# Design review: a minibinder against a serine aminopeptidase S33 domain-containing protein

Target sequence: MLWSPKLERQAIPVLPDIRIDADIAKLSWAENYSAYYGIDFRREYSGLRHLIGGFDSAGERIAMQVFLLPNAHSTAFVYHGYYDHVGLFDNVINYFLKHGYSVVAYDMPGHGLSSGEAAAIDDFMRYRQVLNDAFTVVANFGLPARRVGLAQSTGCAVLMSHLLSGGEGDFDRVVLMAPLLKPCDWWWGKPAHAVLKYFIHSLPRKFADNSDDQAFLEFLRERDPLQARTLPVSWVGALKKWQPWFLKQAPVNSSVLILQGDADETVEWRYNLPRIKQKFPNAKVVFVPGARHHLAKESEAYREQLWQACDDYL

Starting binder sequence: MEFKEVEKTEEIAKEADEAFAELEKTGKPSKFTFVGKDEETDDDVLMEYLVKRDKDGNKTLYRRQL

Computed backbone of the complex, before any changes:
Amino acid sequence: MLWSPKLERQAIPVLPDIRIDADIAKLSWAENYSAYYGIDFRREYSGLRHLIGGFDSAGERIAMQVFLLPNAHSTAFVYHGYYDHVGLFDNVINYFLKHGYSVVAYDMPGHGLSSGEAAAIDDFMRYRQVLNDAFTVVANFGLPARRVGLAQSTGCAVLMSHLLSGGEGDFDRVVLMAPLLKPCDWWWGKPAHAVLKYFIHSLPRKFADNSDDQAFLEFLRERDPLQARTLPVSWVGALKKWQPWFLKQAPVNSSVLILQGDADETVEWRYNLPRIKQKFPNAKVVFVPGARHHLAKESEAYREQLWQACDDYL
Amino acid sequence: MEFKEVEKTEEIAKEADEAFAELEKTGKPSKFTFVGKDEETDDDVLMEYLVKRDKDGNKTLYRRQL
């Protein structure tokens, strides 16, 4: 199969198992995919191995990528947001590689190269099952024992759920970018779901202006074949079910850095951040003035502030 | 909202003391956050604290509601 920007997501073949020798150099489509999204870092980092493959979890085939850096001092686990995938996380992956981390990242169910109905999930606990299974999959890859997690938006909901469910010992440091609890406009979205779930399966997706990087916004809209074009009603229901679970959890003492743009109009951060900090009372909150929601693909000036905060914390 | 000068309370003492120490170490303003209550709604809100030297050189604590 040749990678193409017009490829339909359902035409992506089932990936062979992720293995320590599953280098993208063995698969021309994987090299083309990596080049297309700007995540082929082998020329920038001497001896870097870029692995790609799948594993079964939560009823789906999950696409995982591992960036094995020689002599890495730590391992970074990266968790993308809703409508994202690993291919959009070039800036985050590069940050970690530059600082001596090997990187583990996977596409959530219904995203990127993973199976499942595009952008759909029926229970956020299935996202957490995938997170747990990913640890098992890479357990014998010889990765450094010091672990950090970095998540964006919905990825934060997954990572926070893990930490609150006895997983705090799995990470030495955690970075949450624009964490999701309540999205903006939820006052009408929640009652709308209660009615619409009986009549429709999905809504057309509205692409938000969630970054100052106009080239990124254009790429998402016009040139990313992995972008879902719908909002499944099931996902809204899963979020609605997850929120009270999150609010009931006992606090944990995990070390957490929260990065938040104050121009974010996707998540209700004024409502969310106090409630998140109650669950992670040791969390440090750092704002990025003027930044919008998609911090991983924000403009360079905003990203420099993110990296400075990460340098100070990690 | 605008930062207003406040006194250190027992509730925030640990975080405030760390912020004052950071100011002394680096010479740069230091910030931290703390969960507080909105006076009108009693809802949980995030307070942002700022520690810096005022125009007379005194180490001073400020707060705003986010």

The target is a serine aminopeptidase S33 domain-containing protein from Gammaproteobacteria. The site combines helical residues Trp269, Arg270, Leu273, Pro274, Arg275, Lys277 and Gln278 with strand residues Val285 and Phe287. The 66-residue binder initially meets it with Thr33 and Val35 on its first strand, Asp44 and Leu46 on its second, and Leu66 in its terminal loop. Residue numbers above 66 always belong to the target.

Nothing here is measured: all structures and outcomes are computed. Each variant is made from, and compared with, the working design, meaning the best one so far.

## 1. V35A+L46M

Binder Val35 rests against target Pro274, Lys277 and Gln278, while Leu46 covers Leu273, Pro274, Val285 and Phe287. The variant is predicted to underperform the starting design by a wide margin and is dropped. It has no reliable placement on the target. Alanine may leave a gap, and flexible methionine may fit less snugly than leucine, but their effects cannot be separated.

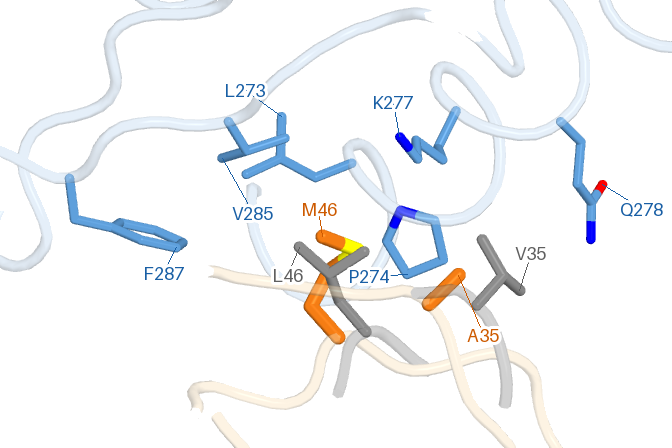
V35A+L46M beside target Leu273, Pro274, Lys277, Gln278, Val285 and Phe287, with old side chains gray, new ones orange and target residues blue. Each close-up shows one of several predicted models, with close polar atoms joined by dashes; the text counts only contacts that most of the models share.

## 2. F34L+L66F

Phe34, on the first strand, only grazes target Lys277, and Leu66 lies against Phe287. Of the two designs, the better predicted binder is the variant, which becomes the working design. Leu34 remains marginal, whereas Phe66 reaches Trp269 as well as Phe287. Target Lys277 gains a backbone hydrogen bond with Thr33 and contact with Leu46, while the backbone hydrogen bond between Asp44 and Arg275 disappears. Broader aromatic packing may help, though neither substitution is tested alone.

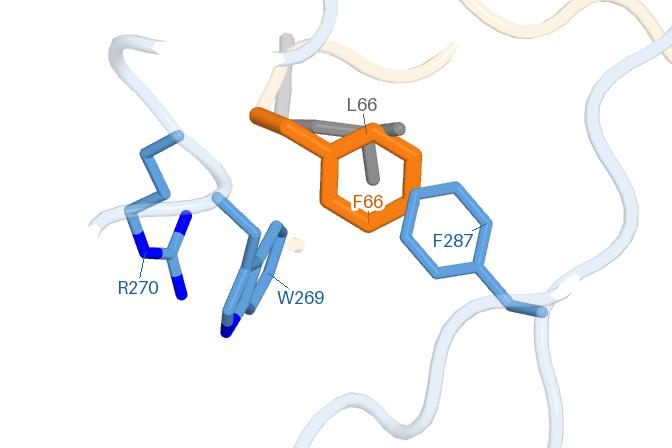
L66F with target Trp269, Arg270 and Phe287.

## 3. T33W+E48F

Thr33 touches target Val285 and shares a backbone hydrogen bond with Lys277, while second-strand Glu48 brushes Val285 and Phe287. The computed verdict is strongly detrimental, and neither substitution is kept. No convincing complex emerges. Two large rings near the same target strand may crowd the binder's approach.

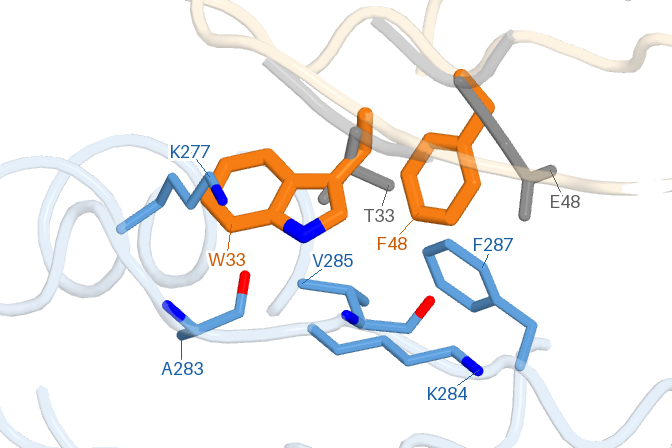
T33W+E48F laid onto the earlier pose, with target Lys277, Ala283, Lys284, Val285 and Phe287.

## 4. L46W

Leu46 spans the target's helix and strand, touching Leu273, Pro274, Lys277, Val285 and Phe287. The predicted effect on binding is highly unfavorable, so leucine stays. This substitution alone leaves the binder without a dependable pose. Tryptophan is also hydrophobic, so the likely problem is the size and shape of its rigid indole ring.

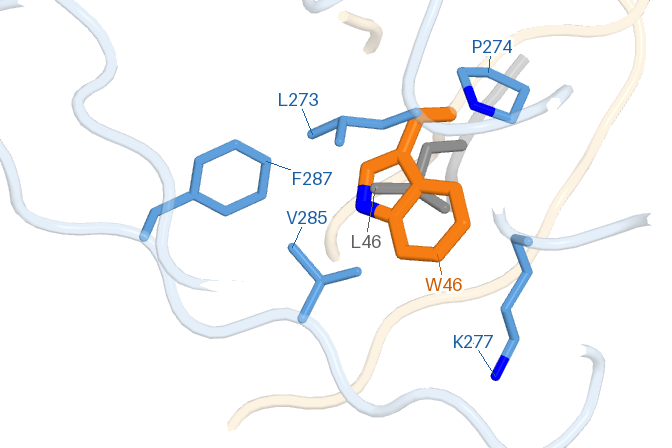
L46W among target Leu273, Pro274, Lys277, Val285 and Phe287.

## 5. T33V+L46A+E48R+F66L

Thr33 meets target Lys277 and Val285, Leu46 covers the patch around Leu273, Glu48 skims Val285 and Phe287, and Phe66 contacts Trp269 and Phe287. In the predictions this set falls far short of the working design, which stands. Its position on the target is unresolved. Alanine removes most of a central side chain and arginine reverses a charge beside a basic site, either of which could contribute.

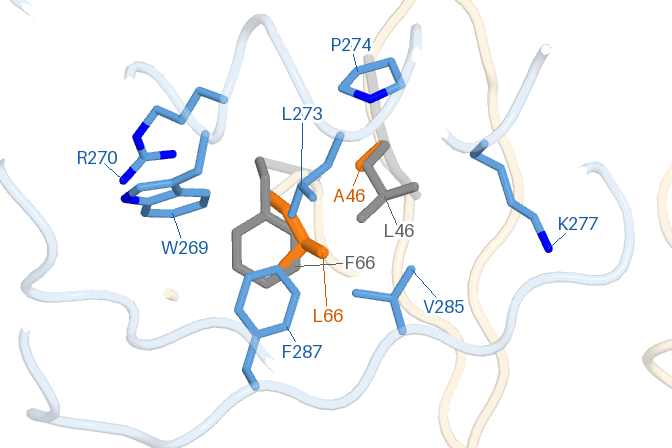
L46A+F66L laid onto the earlier pose, with target Trp269, Arg270, Leu273, Pro274, Lys277, Val285 and Phe287.

## 6. D44P

Asp44, on the second strand, hydrogen-bonds to target Gln278. Between this variant and the working design, the variant is expected to bind better, and Pro44 is carried forward. Its ring sits against Arg275 and Gln278. Thr33 loses its backbone hydrogen bond with Lys277, and Leu46 loses contact with Pro274 and Lys277. Proline may outweigh these losses by restricting the backbone to a suitable shape and offering a nonpolar surface to the carbon portions of the target's side chains.

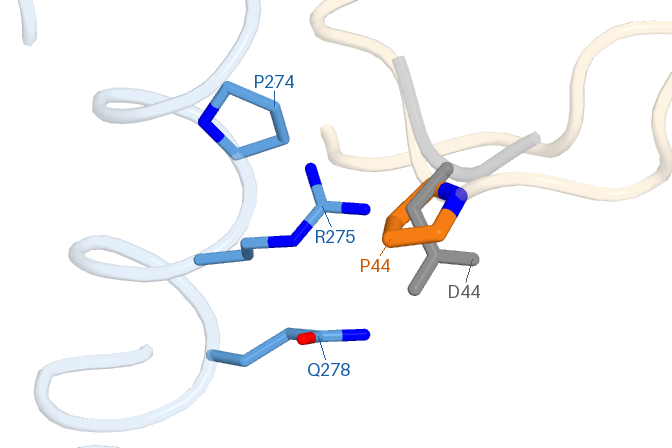
D44P with target Pro274, Arg275 and Gln278.

## 7. D42G

Asp42, also on the second strand, has no lasting contact with the target. The modelled change is essentially inconsequential and is not adopted here. Gly42 finds no partner either, consistent with a position outside the interface.

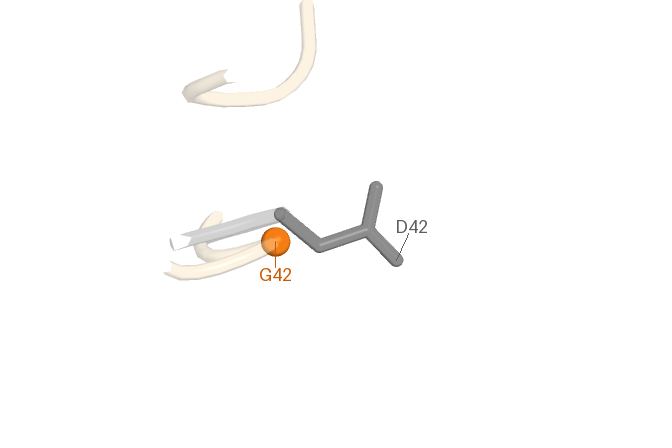
D42G, with no target residue close enough to be drawn.

## 8. D43E

Its strand neighbor Asp43 only just reaches target Arg275. The expected effect on binding is about nil, so aspartate remains. The longer Glu43 does form a salt bridge with Arg275. The cost of shedding water and ordering two flexible side chains may cancel that attraction, so a new contact need not mean a better design.

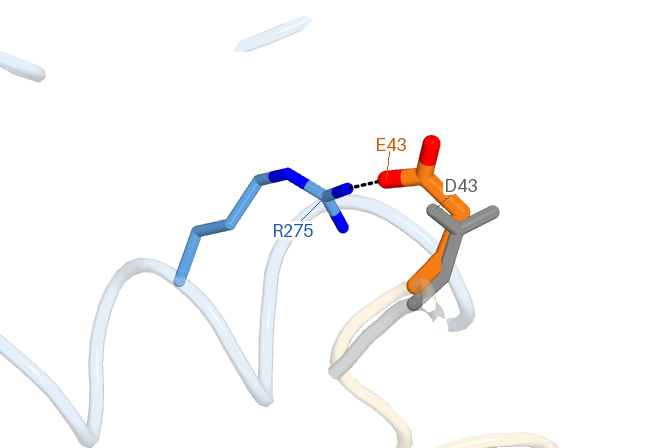
D43E beside target Arg275.

## 9. T33V+V35N+D43W+L46W

Thr33 contacts target Val285, Val35 meets Pro274, Lys277 and Gln278, Asp43 grazes Arg275, and Leu46 covers Leu273, Val285 and Phe287. The combination is predicted to trail the working design badly and is discarded. It yields no trustworthy bound arrangement. L46W, damaging alone in variant 4, may be explanation enough, so little can be concluded about the other substitutions.

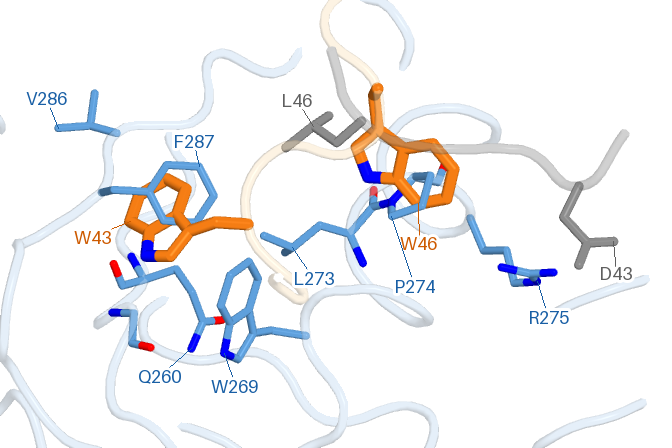
D43W+L46W laid onto the earlier pose, with target residues including Trp269, Leu273, Pro274, Arg275 and Phe287.

## 10. D43N+E48K

Both acidic residues are peripheral, with Asp43 lightly touching target Arg275 and Glu48 skimming Phe287. Of the two designs, the working design is by far the better predicted binder and is retained. The variant cannot be placed with confidence. Such faint contacts do not explain the loss. One possibility is that removing two negative charges and adding a positive one suits a site bearing Arg270, Arg275 and Lys277 poorly.

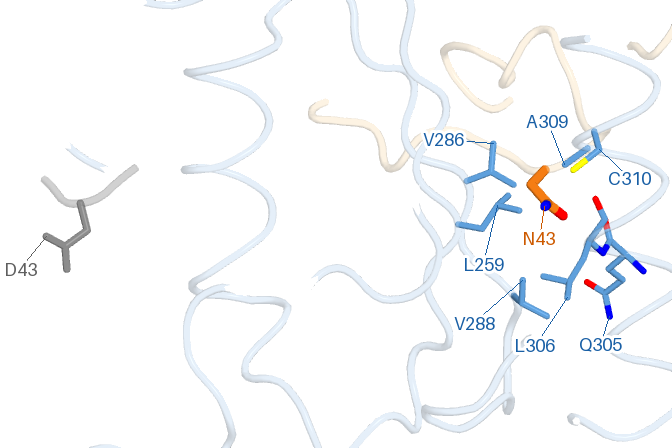
D43N laid onto the earlier pose, with target Leu259, Val286, Val288, Gln305, Leu306, Ala309 and Cys310.

## 11. P44D+F66L

Pro44 lies against target Arg275 and Gln278, and Phe66 against Trp269 and Phe287. Restoring both starting residues is computed to be severely detrimental, and the working design is unchanged. Asp44 recovers its hydrogen bond to Gln278 and its backbone hydrogen bond with Arg275, Leu66 touches only Phe287, and Leu46 regains Pro274. The recovered bonds apparently do not make up for the lost proline and aromatic ring.

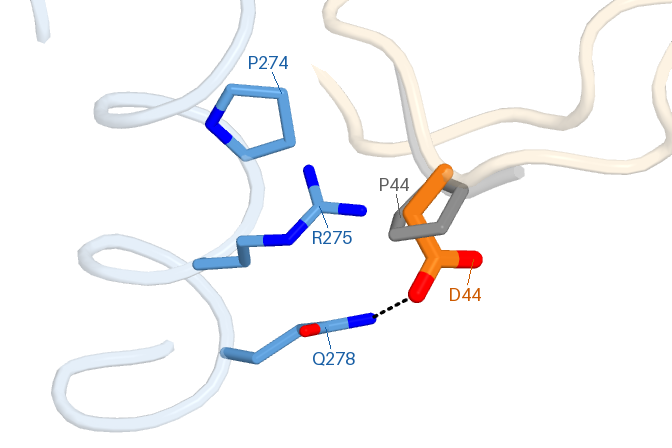
P44D with target Pro274, Arg275 and Gln278.

## 12. Q65I+F66L

Gln65, on the third strand, has no persistent target partner, while Phe66 touches Trp269 and Phe287. The predicted effect on binding is roughly neutral, and the pair is not kept. Ile65 stays out of the interface and Leu66 retains only Phe287, while Asp43 gains a salt bridge with Arg275 and Leu46 regains Pro274. The Trp269 contact thus looks dispensable. This points to the loss of proline as the main problem in variant 11, although Q65I makes the comparison imperfect.

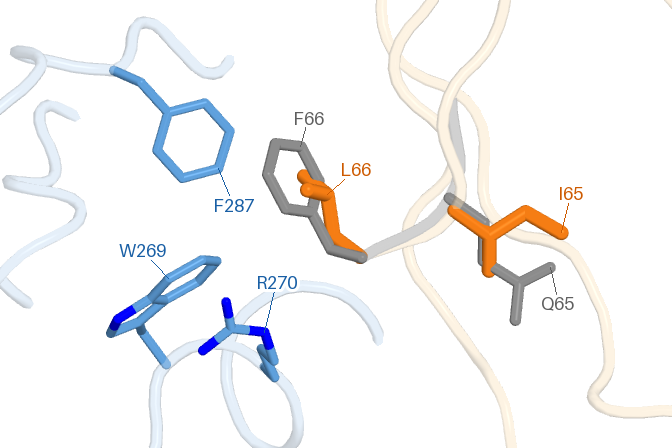
Q65I+F66L with target Trp269, Arg270 and Phe287.

## 13. T33S+L34M+D42G+F66T

Thr33 rests on target Val285, Leu34 brushes Lys277, Asp42 has no regular contact, and Phe66 meets Trp269 and Phe287. This set is predicted to outperform the working design, and all four substitutions are carried forward.

Thr66 keeps contact with Phe287 and adds a backbone hydrogen bond with Arg270. Ser33 only grazes Lys277 and Val285, and neither Met34 nor Gly42 engages the target consistently. Leu46 regains Lys277, Pro44 loses Gln278, and Glu48 now lies against Phe287. A smaller terminal residue may let the chain settle close enough for the new bond, but no single substitution can be credited.

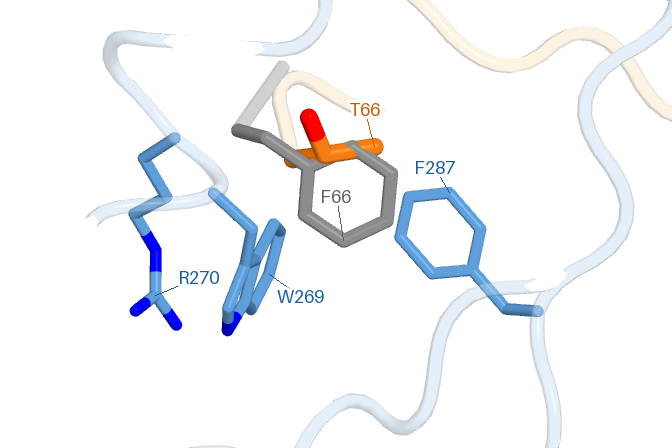
F66T with target Trp269, Arg270 and Phe287.

## 14. S33T+V35Y+P44D+T66L

Ser33 skims target Lys277 and Val285, Val35 contacts Pro274, Lys277 and Gln278, Pro44 touches Arg275, and Thr66 engages Arg270 and Phe287. Of the two, the working design is expected to bind much better, and it stays. The variant has no well-defined pose. Three substitutions restore residues compatible with the starting complex, which casts suspicion on bulky Tyr35, though losing Pro44 probably costs something too.

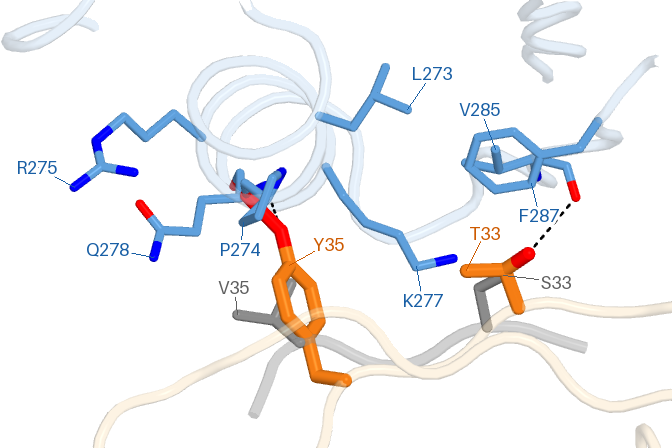
S33T+V35Y with target Leu273, Pro274, Arg275, Lys277, Gln278, Val285 and Phe287.

## 15. V35K+T66I

Val35 sits against target Pro274, Lys277 and Gln278, while Thr66 touches Phe287 and shares a backbone hydrogen bond with Arg270. The modelled verdict is heavily detrimental, and the pair is rejected. No credible complex is available to inspect. Lysine would put a long, positively charged side chain beside target Lys277, a plausible source of repulsion, but T66I may also contribute.

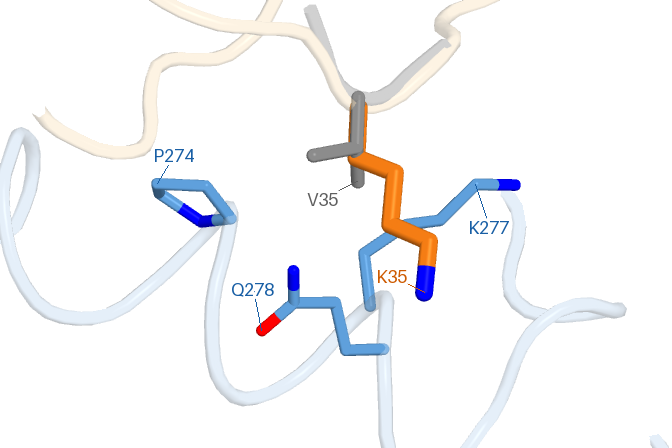
V35K laid onto the earlier pose, with target Pro274, Lys277 and Gln278.

## 16. E48F

Glu48 lies against target Phe287. The computed effect on binding is very unfavorable, so glutamate is retained. Phe48 also contacts Phe287, but both Leu46 and Thr66 lose their hold on that ring. Pro44 regains Gln278 and Leu46 regains Pro274, evidently without compensating. The added aromatic seems to displace Phe287's existing partners, and the lost negative charge may matter as well.

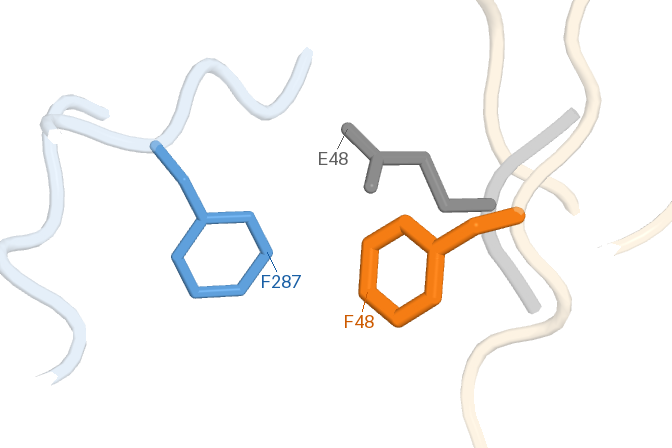
E48F beside target Phe287.

## 17. L46V+T66S

Leu46 covers target Leu273, Lys277, Val285 and Phe287, and Thr66 engages Arg270 and Phe287. The variant is predicted to underperform the working design greatly and is set aside. The binder adopts a different pose, with Val46 against Trp269, Arg270 and Pro274 and Ser66 lacking any stable contact. Shortening two partners of Phe287 together probably loosens the packing that sets the binder's orientation.

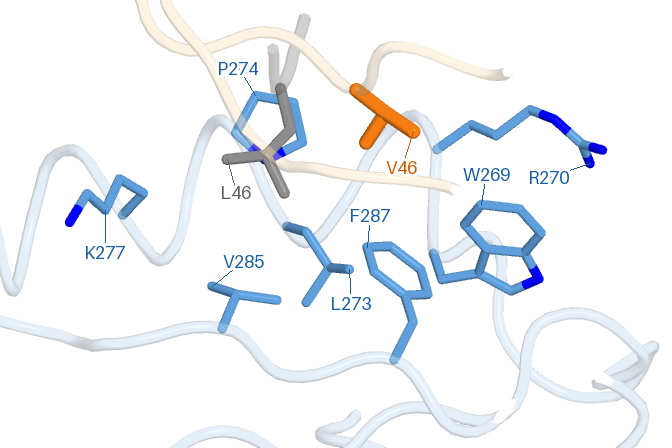
L46V with target Trp269, Arg270, Leu273, Pro274, Lys277, Val285 and Phe287.

## The resulting design

The best design overall is variant 13, which differs from the start by T33S+F34M+D42G+D44P+L66T. It is predicted to be a far better binder than the starting design, and its interface is modelled with confidence.

Final sequence: MEFKEVEKTEEIAKEADEAFAELEKTGKPSKFSMVGKDEETGDPVLMEYLVKRDKDGNKTLYRRQT

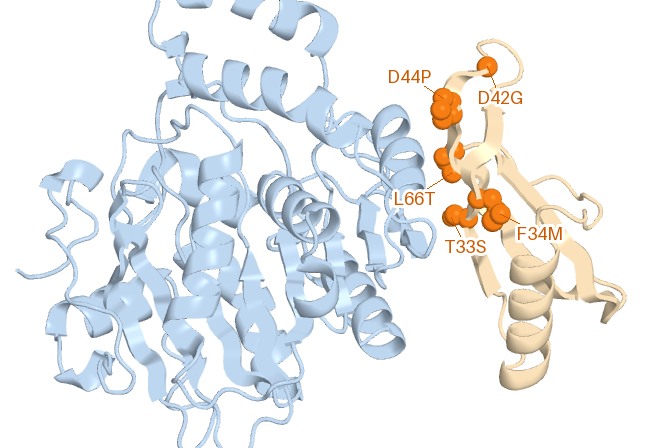
The whole final complex, with the target pale blue, the binder pale orange and side chains that differ from the start as orange spheres.

## What this target wants from a binder

The predictions favor a closely fitted aliphatic center, with binder Leu46 across target Leu273, Lys277, Val285 and Phe287, and Val35 against Pro274, Lys277 and Gln278. Every variant that alters either fares far worse, although only L46W is tested alone. Beside this center they favor proline at position 44, against target Arg275, the only improvement traced to a single substitution.

At position 48 the predictions favor keeping glutamate, since every variant with an aromatic or basic residue there does poorly. Position 66 appears to need a side chain that reaches target Phe287. Leucine, phenylalanine and threonine can all do so, and Thr66 comes with a backbone hydrogen bond to Arg270. Positions 34, 42 and 65 look more permissive, and a salt bridge from position 43 brings no clear predicted gain.

The predictions argue against large rings at positions 46 and 48 and, less directly, at 33 and 35. With the caution due to combined substitutions, they also argue against shortening the central side chains or making the binder more positive near this basic site.